Interviewer: The target is a Clp protease N-terminal domain-containing protein from Mycobacteriaceae.

Target sequence: MFERFTDMGRRAVVISQQEARALAQKQIGPLHLLLGVLMAENGTAGPVLASLGVEPEGIRRAAVAKYGTDDVDDHELRRPGVADTEGHIPFAEETKKAMEHSLRESLGLDHTYIGTEHLVLGLLTDDSPEVGDVLAGLGAQPQAVRDAVLVRLGGDPAEP

Starting nanobody, numbered sequentially: QVQLVESGGGLVQAGGSLRLSCAASGIDGDIFMMAWYRQDPGKQRALVARIFISGFAIYDDSVKGRFTISRDNAKNTVHLQMNSLKPEDTAVYYCNAIVIQTLREYWGQGTQVTVSS

The two are predicted to dock like this:
């Protein structure tokens, strides 16, 4: 039965938004969520990804290459009310699906929480190969990432 | 900012039906999941049903087959259709939502459901 997201799982979601904004992205895509997981300081999945050679800049370059940059119409942003709409960037449908998949992964493990490890599993099991292809291109085979995450979930207490 | 407002509670005889509604306002972004919880007199809140952004739903075993959760994403509204009500269903029912941007929970004020024998 689901009870909570971990603090690091929430942190990863917040970081994904910050990074998408810094990269001038139109939506928060699965690669931004992956970047947020990697950069969540006390999360368990970040060190797993780092040990497999995944670095934040590699994911940033992939996100810019795949998603492009937001080319916002400047005259609409000159109005005072338009500046307030910069409060958030919408989540892509693929990212929402990955987050729902992370819940299903947690339930399948009989866990009551969703942490950064479950978020990675959700990113790897969606119907889109996007995250897996990027990880493979960075030298981290998707199955190796999945296996390493599952080992940590089976042996470690929940992250904070 | 974020407000959840429940409606549809009341008094009903055993075997009867009620439909609870909850409208969320002040949302900046998307609601990842919505739920109904209930609090029996003298007990802690317990999950009744949860529905995800996709429409996938889960239920407590005590209400399966009798209760149906549904959501309207365009209106940020969740409903609980409660059929074949029993006195044991008497509780305060609370709406709950998790917003995708922070994954934090929000709660409504609760609505009383009383099922008379």
């Amino acid at each position: 039965m689901f009870e909570r997201f971990t603090d690091m799982g929430r942190r990863a979601v917040v970081i994904s938004q910050q990074e998408a904004r810094a990269l001038a992205q139109k939506q928060i895509g699965p690669l931004h969520l992956l970047l947020g997981v990697l950069m969540a300081e006390n999360g368990t999945a970040g060190p797993v990804l780092a040990s497999l050679g995944v670095e934040p800049e590699g994911i940033r370059r992939a996100a810019v290459a795949k998603y492009g940059t937001d080319d916002v119409d400047d005259h609409e942003l000159r109005r005072p009310g338009v500046a307030d709409t910069e409060g958030h960037i919408p989540f892509a449908e693929e990212t929402k699906k990955a987050m729902e998949h992370s819940l299903r992964e947690s339930l399948g493990l009989d866990h009551t929480y969703i942490g950064t490890e479950h978020l990675v599993l959700g990113l790897l099991t969606d119907d889109s190969p996007e995250v897996g292809d990027v990880l493979a291109g960075l030298g981290a085979q998707p199955q190796a990432v999945r296996d390493a995450v599952l080992v940590r979930l089976g042996g470690d207490p929940a992250e904070p | 900012q974020v407000q959840l407002v429940e409606s549809g509670g009341g008094l009903v005889q055993a075997g009867g039906s009620l439909r609870l509604s909850c409208a969320a306002s002040g949302i900046d972004g998307d609601i990842f999941m919505m739920a109904w919880y209930r609090q029996d007199p003298g007990k802690q809140r317990a999950l009744v049903a949860r529905i995800f952004i996709s429409g996938f739903a889960i239920y407590d075993d005590s209400v399966k087959g009798r209760f149906t959760i549904s959501r309207d994403n365009a209106k940020n509204t969740v409903h609980l259709q409660m059929n074949s009500l029993k006195p044991e269903d008497t509780a305060v029912y609370y709406c709950n939502a998790i917003v995708i941007q922070t994954l934090r929970e929000y709660w409504g004020q609760g609505t009383q459901v009383t099922v008379s024998s």

Designer: All structures and binding outcomes here are predictions, with no measured affinities behind them.

Interviewer: The first step mutates the nanobody with Phe32→Thr + Ile100→Phe. What happens?

Designer: It is predicted to bind far worse. In the baseline, Phe32 in CDR1 rests against target Phe5, Met99 and Glu100, while Ile100 in CDR3 meets target Phe91 and Met99. The variant has no reliable docked structure. Small, polar threonine may cover this largely hydrophobic patch poorly, but the pair doesn't separate the two effects.

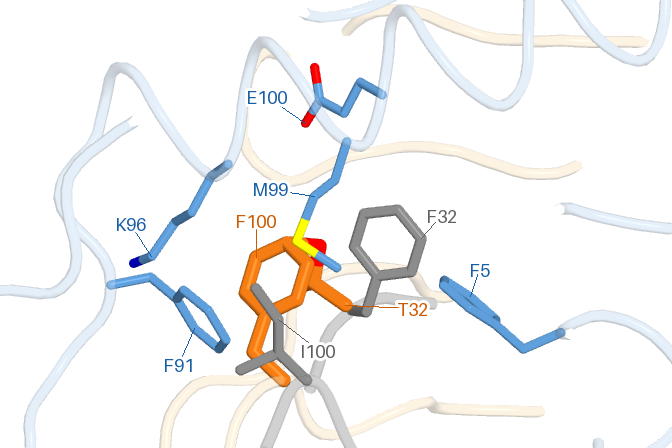
Phe32→Thr + Ile100→Phe near target Phe5, Phe91 and Met99, with old side chains gray, new ones orange and target residues blue. Here and below, any dashes link polar atoms that lie close in one sampled model; the text follows the consensus of the predictions, so the two can differ.

Interviewer: What about Ser54→Trp + Thr102→Tyr?

Designer: The predicted effect is strongly negative. Ser54 in CDR2 hydrogen-bonds to target Glu100, and Thr102 in CDR3 only grazes target Arg10. Two large rings might crowd the interface, though with no dependable pose that remains a guess.

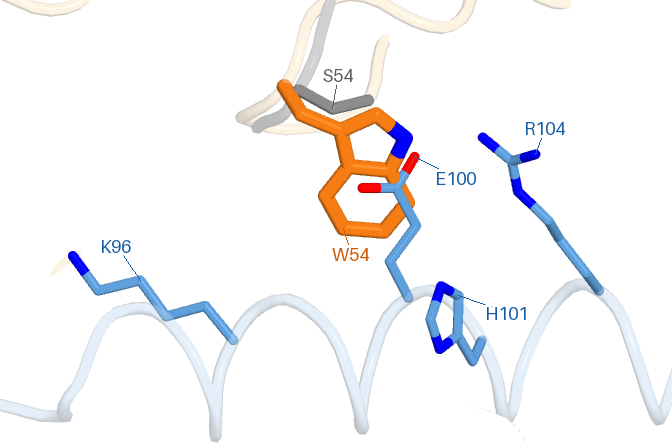
Ser54→Trp, overlaid on the earlier pose, near target Lys96, Glu100 and Arg104.

Interviewer: And Ser54→Val + Ile100→Leu?

Designer: That is predicted to be harmful. Valine touches target Glu100 but has no hydroxyl to keep the hydrogen bond, while leucine retains isoleucine's partners. Nearby, binder Asp28 and Gln101 lose hydrogen bonds to target His88 and Gln17, respectively. New bonds to the target backbone apparently don't compensate.

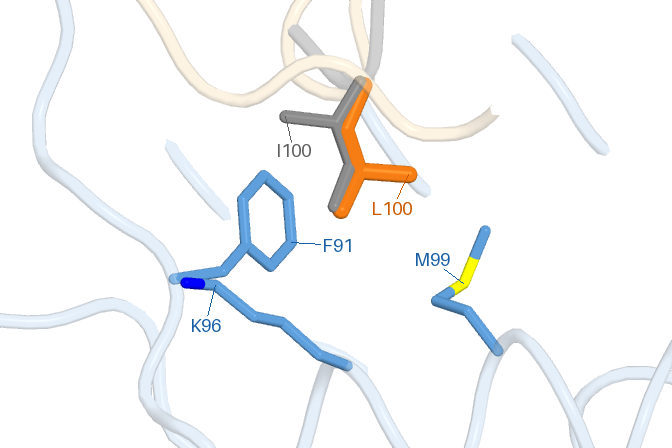
Ile100→Leu beside target Phe91, Lys96 and Met99.

Interviewer: How does Phe32→Tyr + Ile100→Tyr fare?

Designer: Much worse binding is predicted. Tyr32 keeps target Phe5 and Met99 and hydrogen-bonds to the Met99 backbone, but leaves Glu100. Tyr100 adds target Lys96 to the old partners. These contacts don't explain the drop, though burying hydroxyls on a greasy surface could be costly.

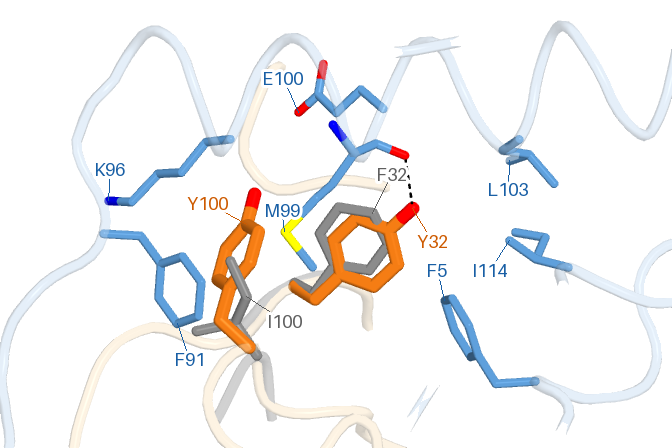
Phe32→Tyr + Ile100→Tyr among target Phe5, Phe91, Lys96 and Met99.

Interviewer: What does Phe56→Ser do?

Designer: It is predicted to be helpful and becomes the baseline. The CDR2 phenylalanine hardly reaches target Glu100 and Arg104, whereas serine hydrogen-bonds to both. A small hydroxyl group probably suits this charged helix face better than a ring.

The wider interface shifts too. Binder Arg50 gains a salt bridge to target Glu3 and contact with target Leu103, and framework Tyr37 replaces Met33 against target Phe2. Binder Asp30 loses its salt bridge to target Lys96, and binder Leu47 leaves target Met1.

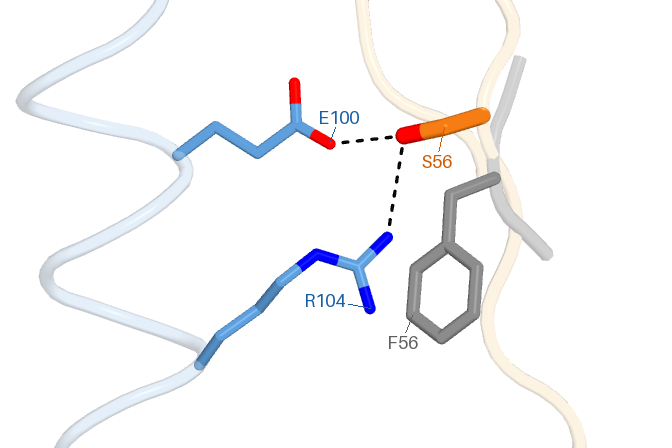
Phe56→Ser beside target Glu100 and Arg104.

Interviewer: With Ser56 in place, what about Gln101→Pro?

Designer: This is predicted to be very harmful. Gln101 in CDR3 lies against target Gln17, His88 and Phe91, with a backbone hydrogen bond to Gln17. Proline keeps the two rings but loses Gln17 entirely, and binder Ile100 and Leu103 both leave target Met99. Proline lacks a backbone NH and restricts the loop's shape, which plausibly accounts for the damage.

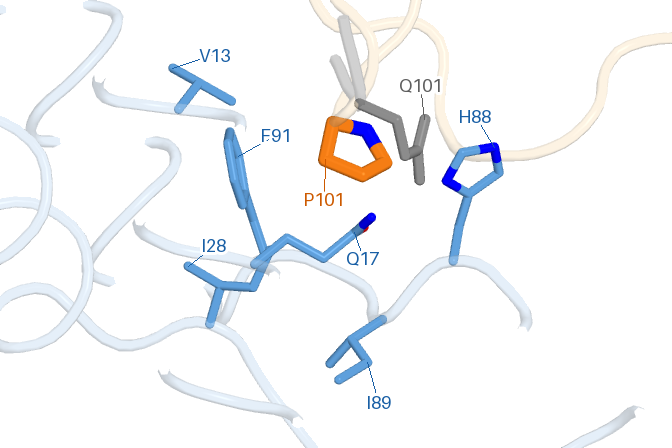
Gln101→Pro near target Gln17, His88 and Phe91.

Interviewer: And its neighbor, Thr102→Ser?

Designer: The mutation is predicted to be harmless, with no real gain, so the baseline stays. Both residues merely brush target Arg10, which suggests that threonine's extra methyl contributes little.

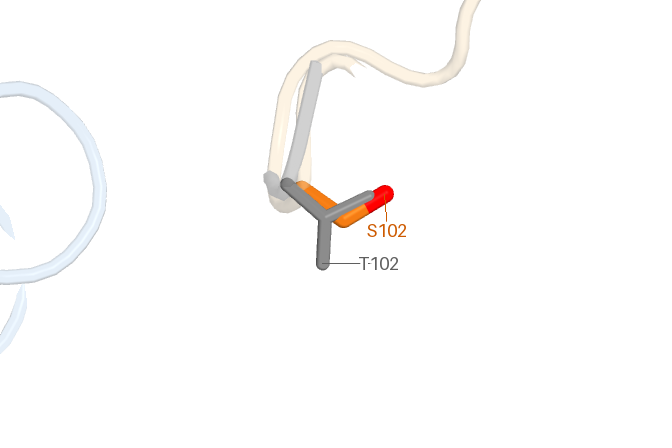
Thr102→Ser, with no target residue close enough to draw.

Interviewer: What comes of Phe52→Arg + Glu105→Asn?

Designer: The pair is predicted to bind far worse. Phe52 in CDR2 covers target Glu100 and Leu103, while Glu105 in CDR3 only skims target Phe2 and Arg4. No convincing complex emerges for the variant. Replacing a well-seated ring with a flexible, charged chain seems the likelier cause, but neither mutation appears alone.

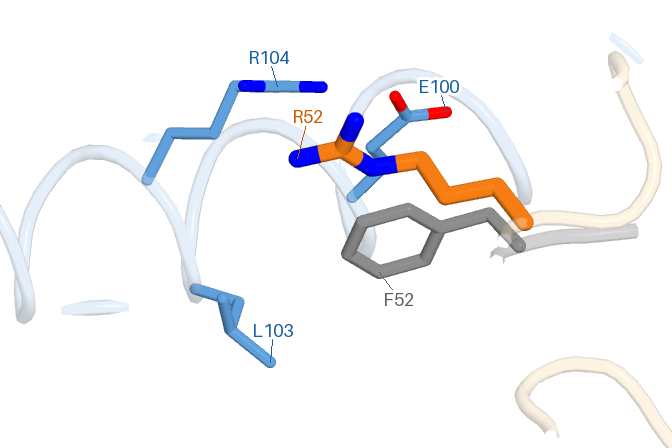
Phe52→Arg, superimposed on the earlier pose, near target Glu100, Leu103 and Arg104.

Interviewer: How about Asp30→Glu + Ser54→Val?

Designer: The predicted effect is positive, and both join Ser56 in the baseline. Asp30 in CDR1 has no lasting contact, but glutamate, one carbon longer, forms a salt bridge with target Lys96. Val54 gives up serine's bond to target Glu100 and leans on that same lysine, as binder Ile53 now does, while Ser56 loses its bond to target Arg104.

Lysine offers both a charged tip and a hydrocarbon stem, so an acid with hydrophobic neighbors may suit it. Still, Val54 also appears in an earlier losing pair, and neither mutation can take sole credit.

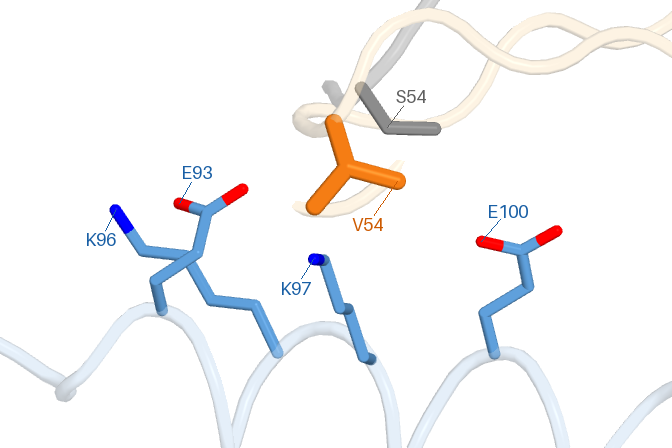
Ser54→Val near target Glu93, Lys96, Lys97 and Glu100.

Interviewer: From there, what does Gly29→Pro + Leu103→Pro give?

Designer: A large negative effect is predicted. Binder Leu103 in CDR3 nestles among target Phe5, Arg10, Val13 and Met99, its backbone hydrogen-bonding to Arg10. Proline loses Met99 and that bond. In CDR1, Pro29 drops glycine's faint contact with target His88. Either proline could distort its loop, and the shorter side chain at 103 probably fills the site less well.

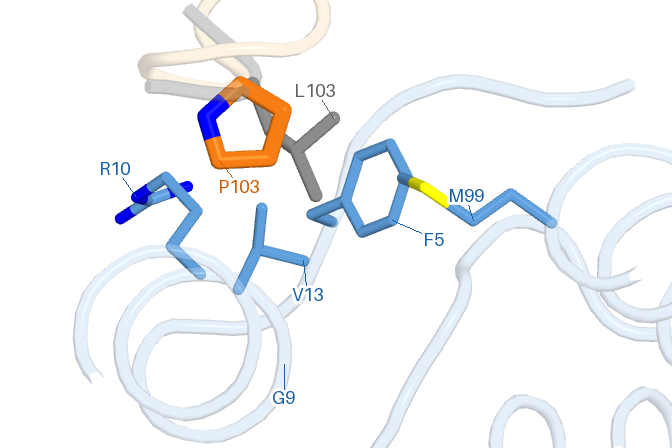
Leu103→Pro among target Phe5, Arg10, Val13 and Met99.

Interviewer: What about Ile100→Phe alone?

Designer: It is predicted to bind about as well, and isn't kept. The ring retains target Phe91 and Met99 and adds Lys96, while binder Leu103 loses target Met99 and binder Phe32 gains target Phe5. This tolerance points toward Phe32→Thr as the problem in the first step, although the baseline has since changed.

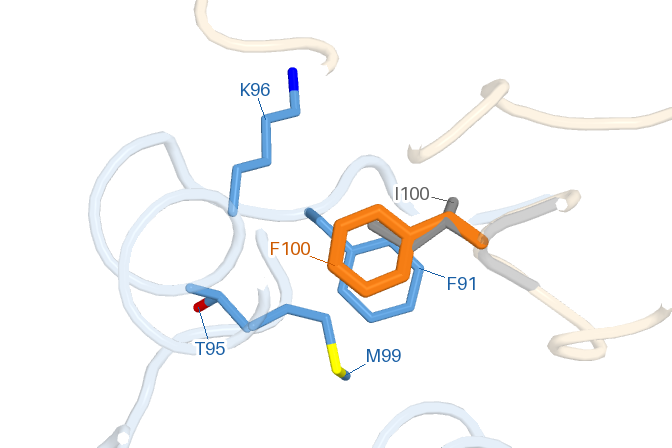
Ile100→Phe near target Phe91, Thr95, Lys96 and Met99.

Interviewer: And Phe52→Val + Leu103→Glu?

Designer: That is predicted to be severely harmful, leaving no trustworthy pose. Valine offers less surface than the ring covering target Glu100 and Leu103. Glutamate might seem a match for target Arg10, but it would also put a charge beside target Phe5, Val13 and Met99. Either mutation could be responsible.

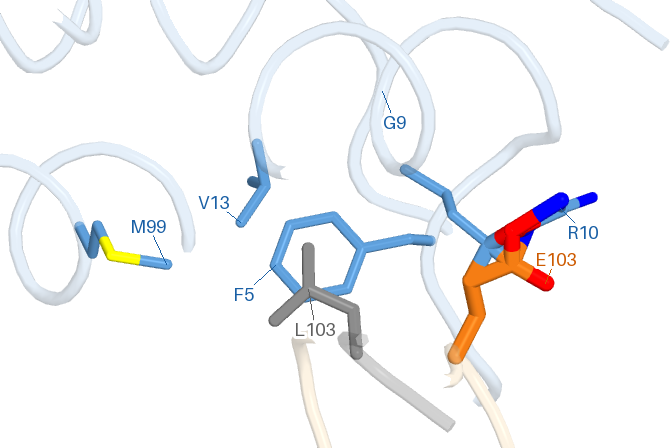
Leu103→Glu near target Phe5, Arg10, Val13 and Met99.

Interviewer: What happens with Phe32→Val + Ser56→Tyr?

Designer: It is predicted to bind much worse. Val32 loses phenylalanine's hold on target Met99. Tyr56 lies across target Glu100, Leu103 and Arg104, but serine's hydrogen bond disappears, and binder Met33, Arg50 and Phe52 all leave target Leu103. A ring at 56 may displace these neighbors, consistent with the earlier benefit of serine, though Val32 may share the blame.

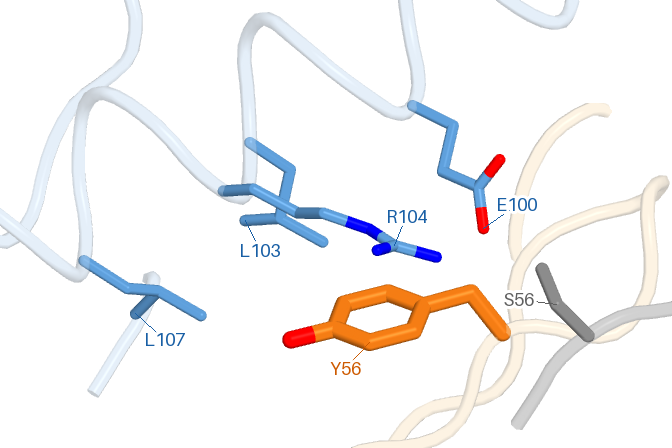
Ser56→Tyr beside target Glu100, Leu103, Arg104 and Leu107.

Interviewer: How does Phe32→Leu + Leu103→Tyr turn out?

Designer: The predicted effect is sharply negative. Leu32 still meets target Met99. Tyr103 keeps target Phe5, Arg10 and Val13 but loses Met99 and the backbone bond to Arg10, and binder Ile98 comes off target Phe5. Proline at 103 shows the same local losses, suggesting that leucine's shape matters, although position 32 changes here too.

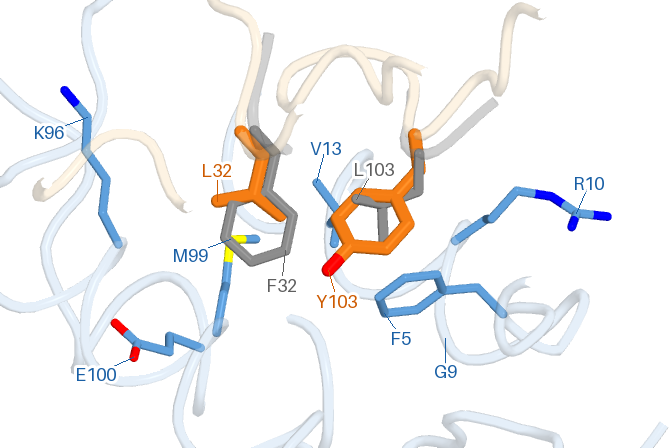
Phe32→Leu + Leu103→Tyr around target Phe5, Arg10, Val13 and Met99.

Interviewer: And Asp28→Gln + Glu105→Val?

Designer: The predicted effect is neutral, so the baseline stands. Asp28 in CDR1 has side-chain and backbone hydrogen bonds to target His88, whereas glutamine just grazes target Glu86. Val105 drops glutamate's marginal contacts with target Phe2 and Glu3, and binder Leu103 loses its bond to target Arg10. The contacts don't explain the lack of a penalty, but these bonds may be dispensable.

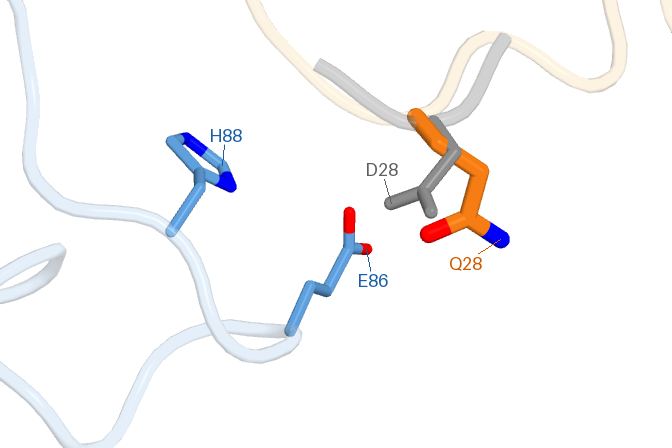
Asp28→Gln near target Glu86 and His88.

Interviewer: Which design is best overall?

Designer: The one carrying Asp30→Glu + Ser54→Val + Phe56→Ser. It has a confidently modelled interface and is predicted to bind far better than the start.

Final sequence: QVQLVESGGGLVQAGGSLRLSCAASGIDGEIFMMAWYRQDPGKQRALVARIFIVGSAIYDDSVKGRFTISRDNAKNTVHLQMNSLKPEDTAVYYCNAIVIQTLREYWGQGTQVTVSS

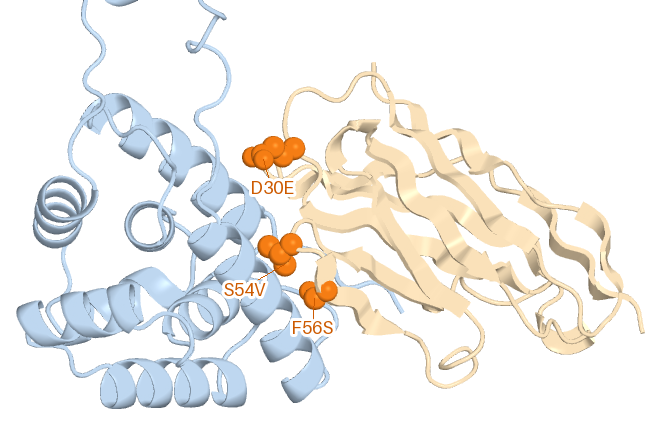
The final complex, with the target pale blue, the binder pale orange and side chains differing from the start as orange spheres.

Interviewer: What does this target want from a binder?

Designer: The predictions favor hydrophobic cover over target Phe5, Val13, Phe91, Met99 and Leu103, supplied mainly by binder Phe32, Phe52, Ile98, Ile100 and Leu103. Position 100 also accepts phenylalanine. Every replacement at 32, 52 or 103 fares badly, though always alongside another mutation. Binder Gln101 holds target Gln17, and framework Tyr37 and Trp107 cover target Phe2.

Around that core, they favor a small hydrogen-bonding residue at binder 56 for target Glu100, and Glu30 together with Val54 for target Lys96, while binder Arg50 pairs with target Glu3. Binder positions 28, 102 and 105 seem more forgiving. The predictions argue against proline at 101 or 103, rings at 56, and shrinking the core side chains or making them polar.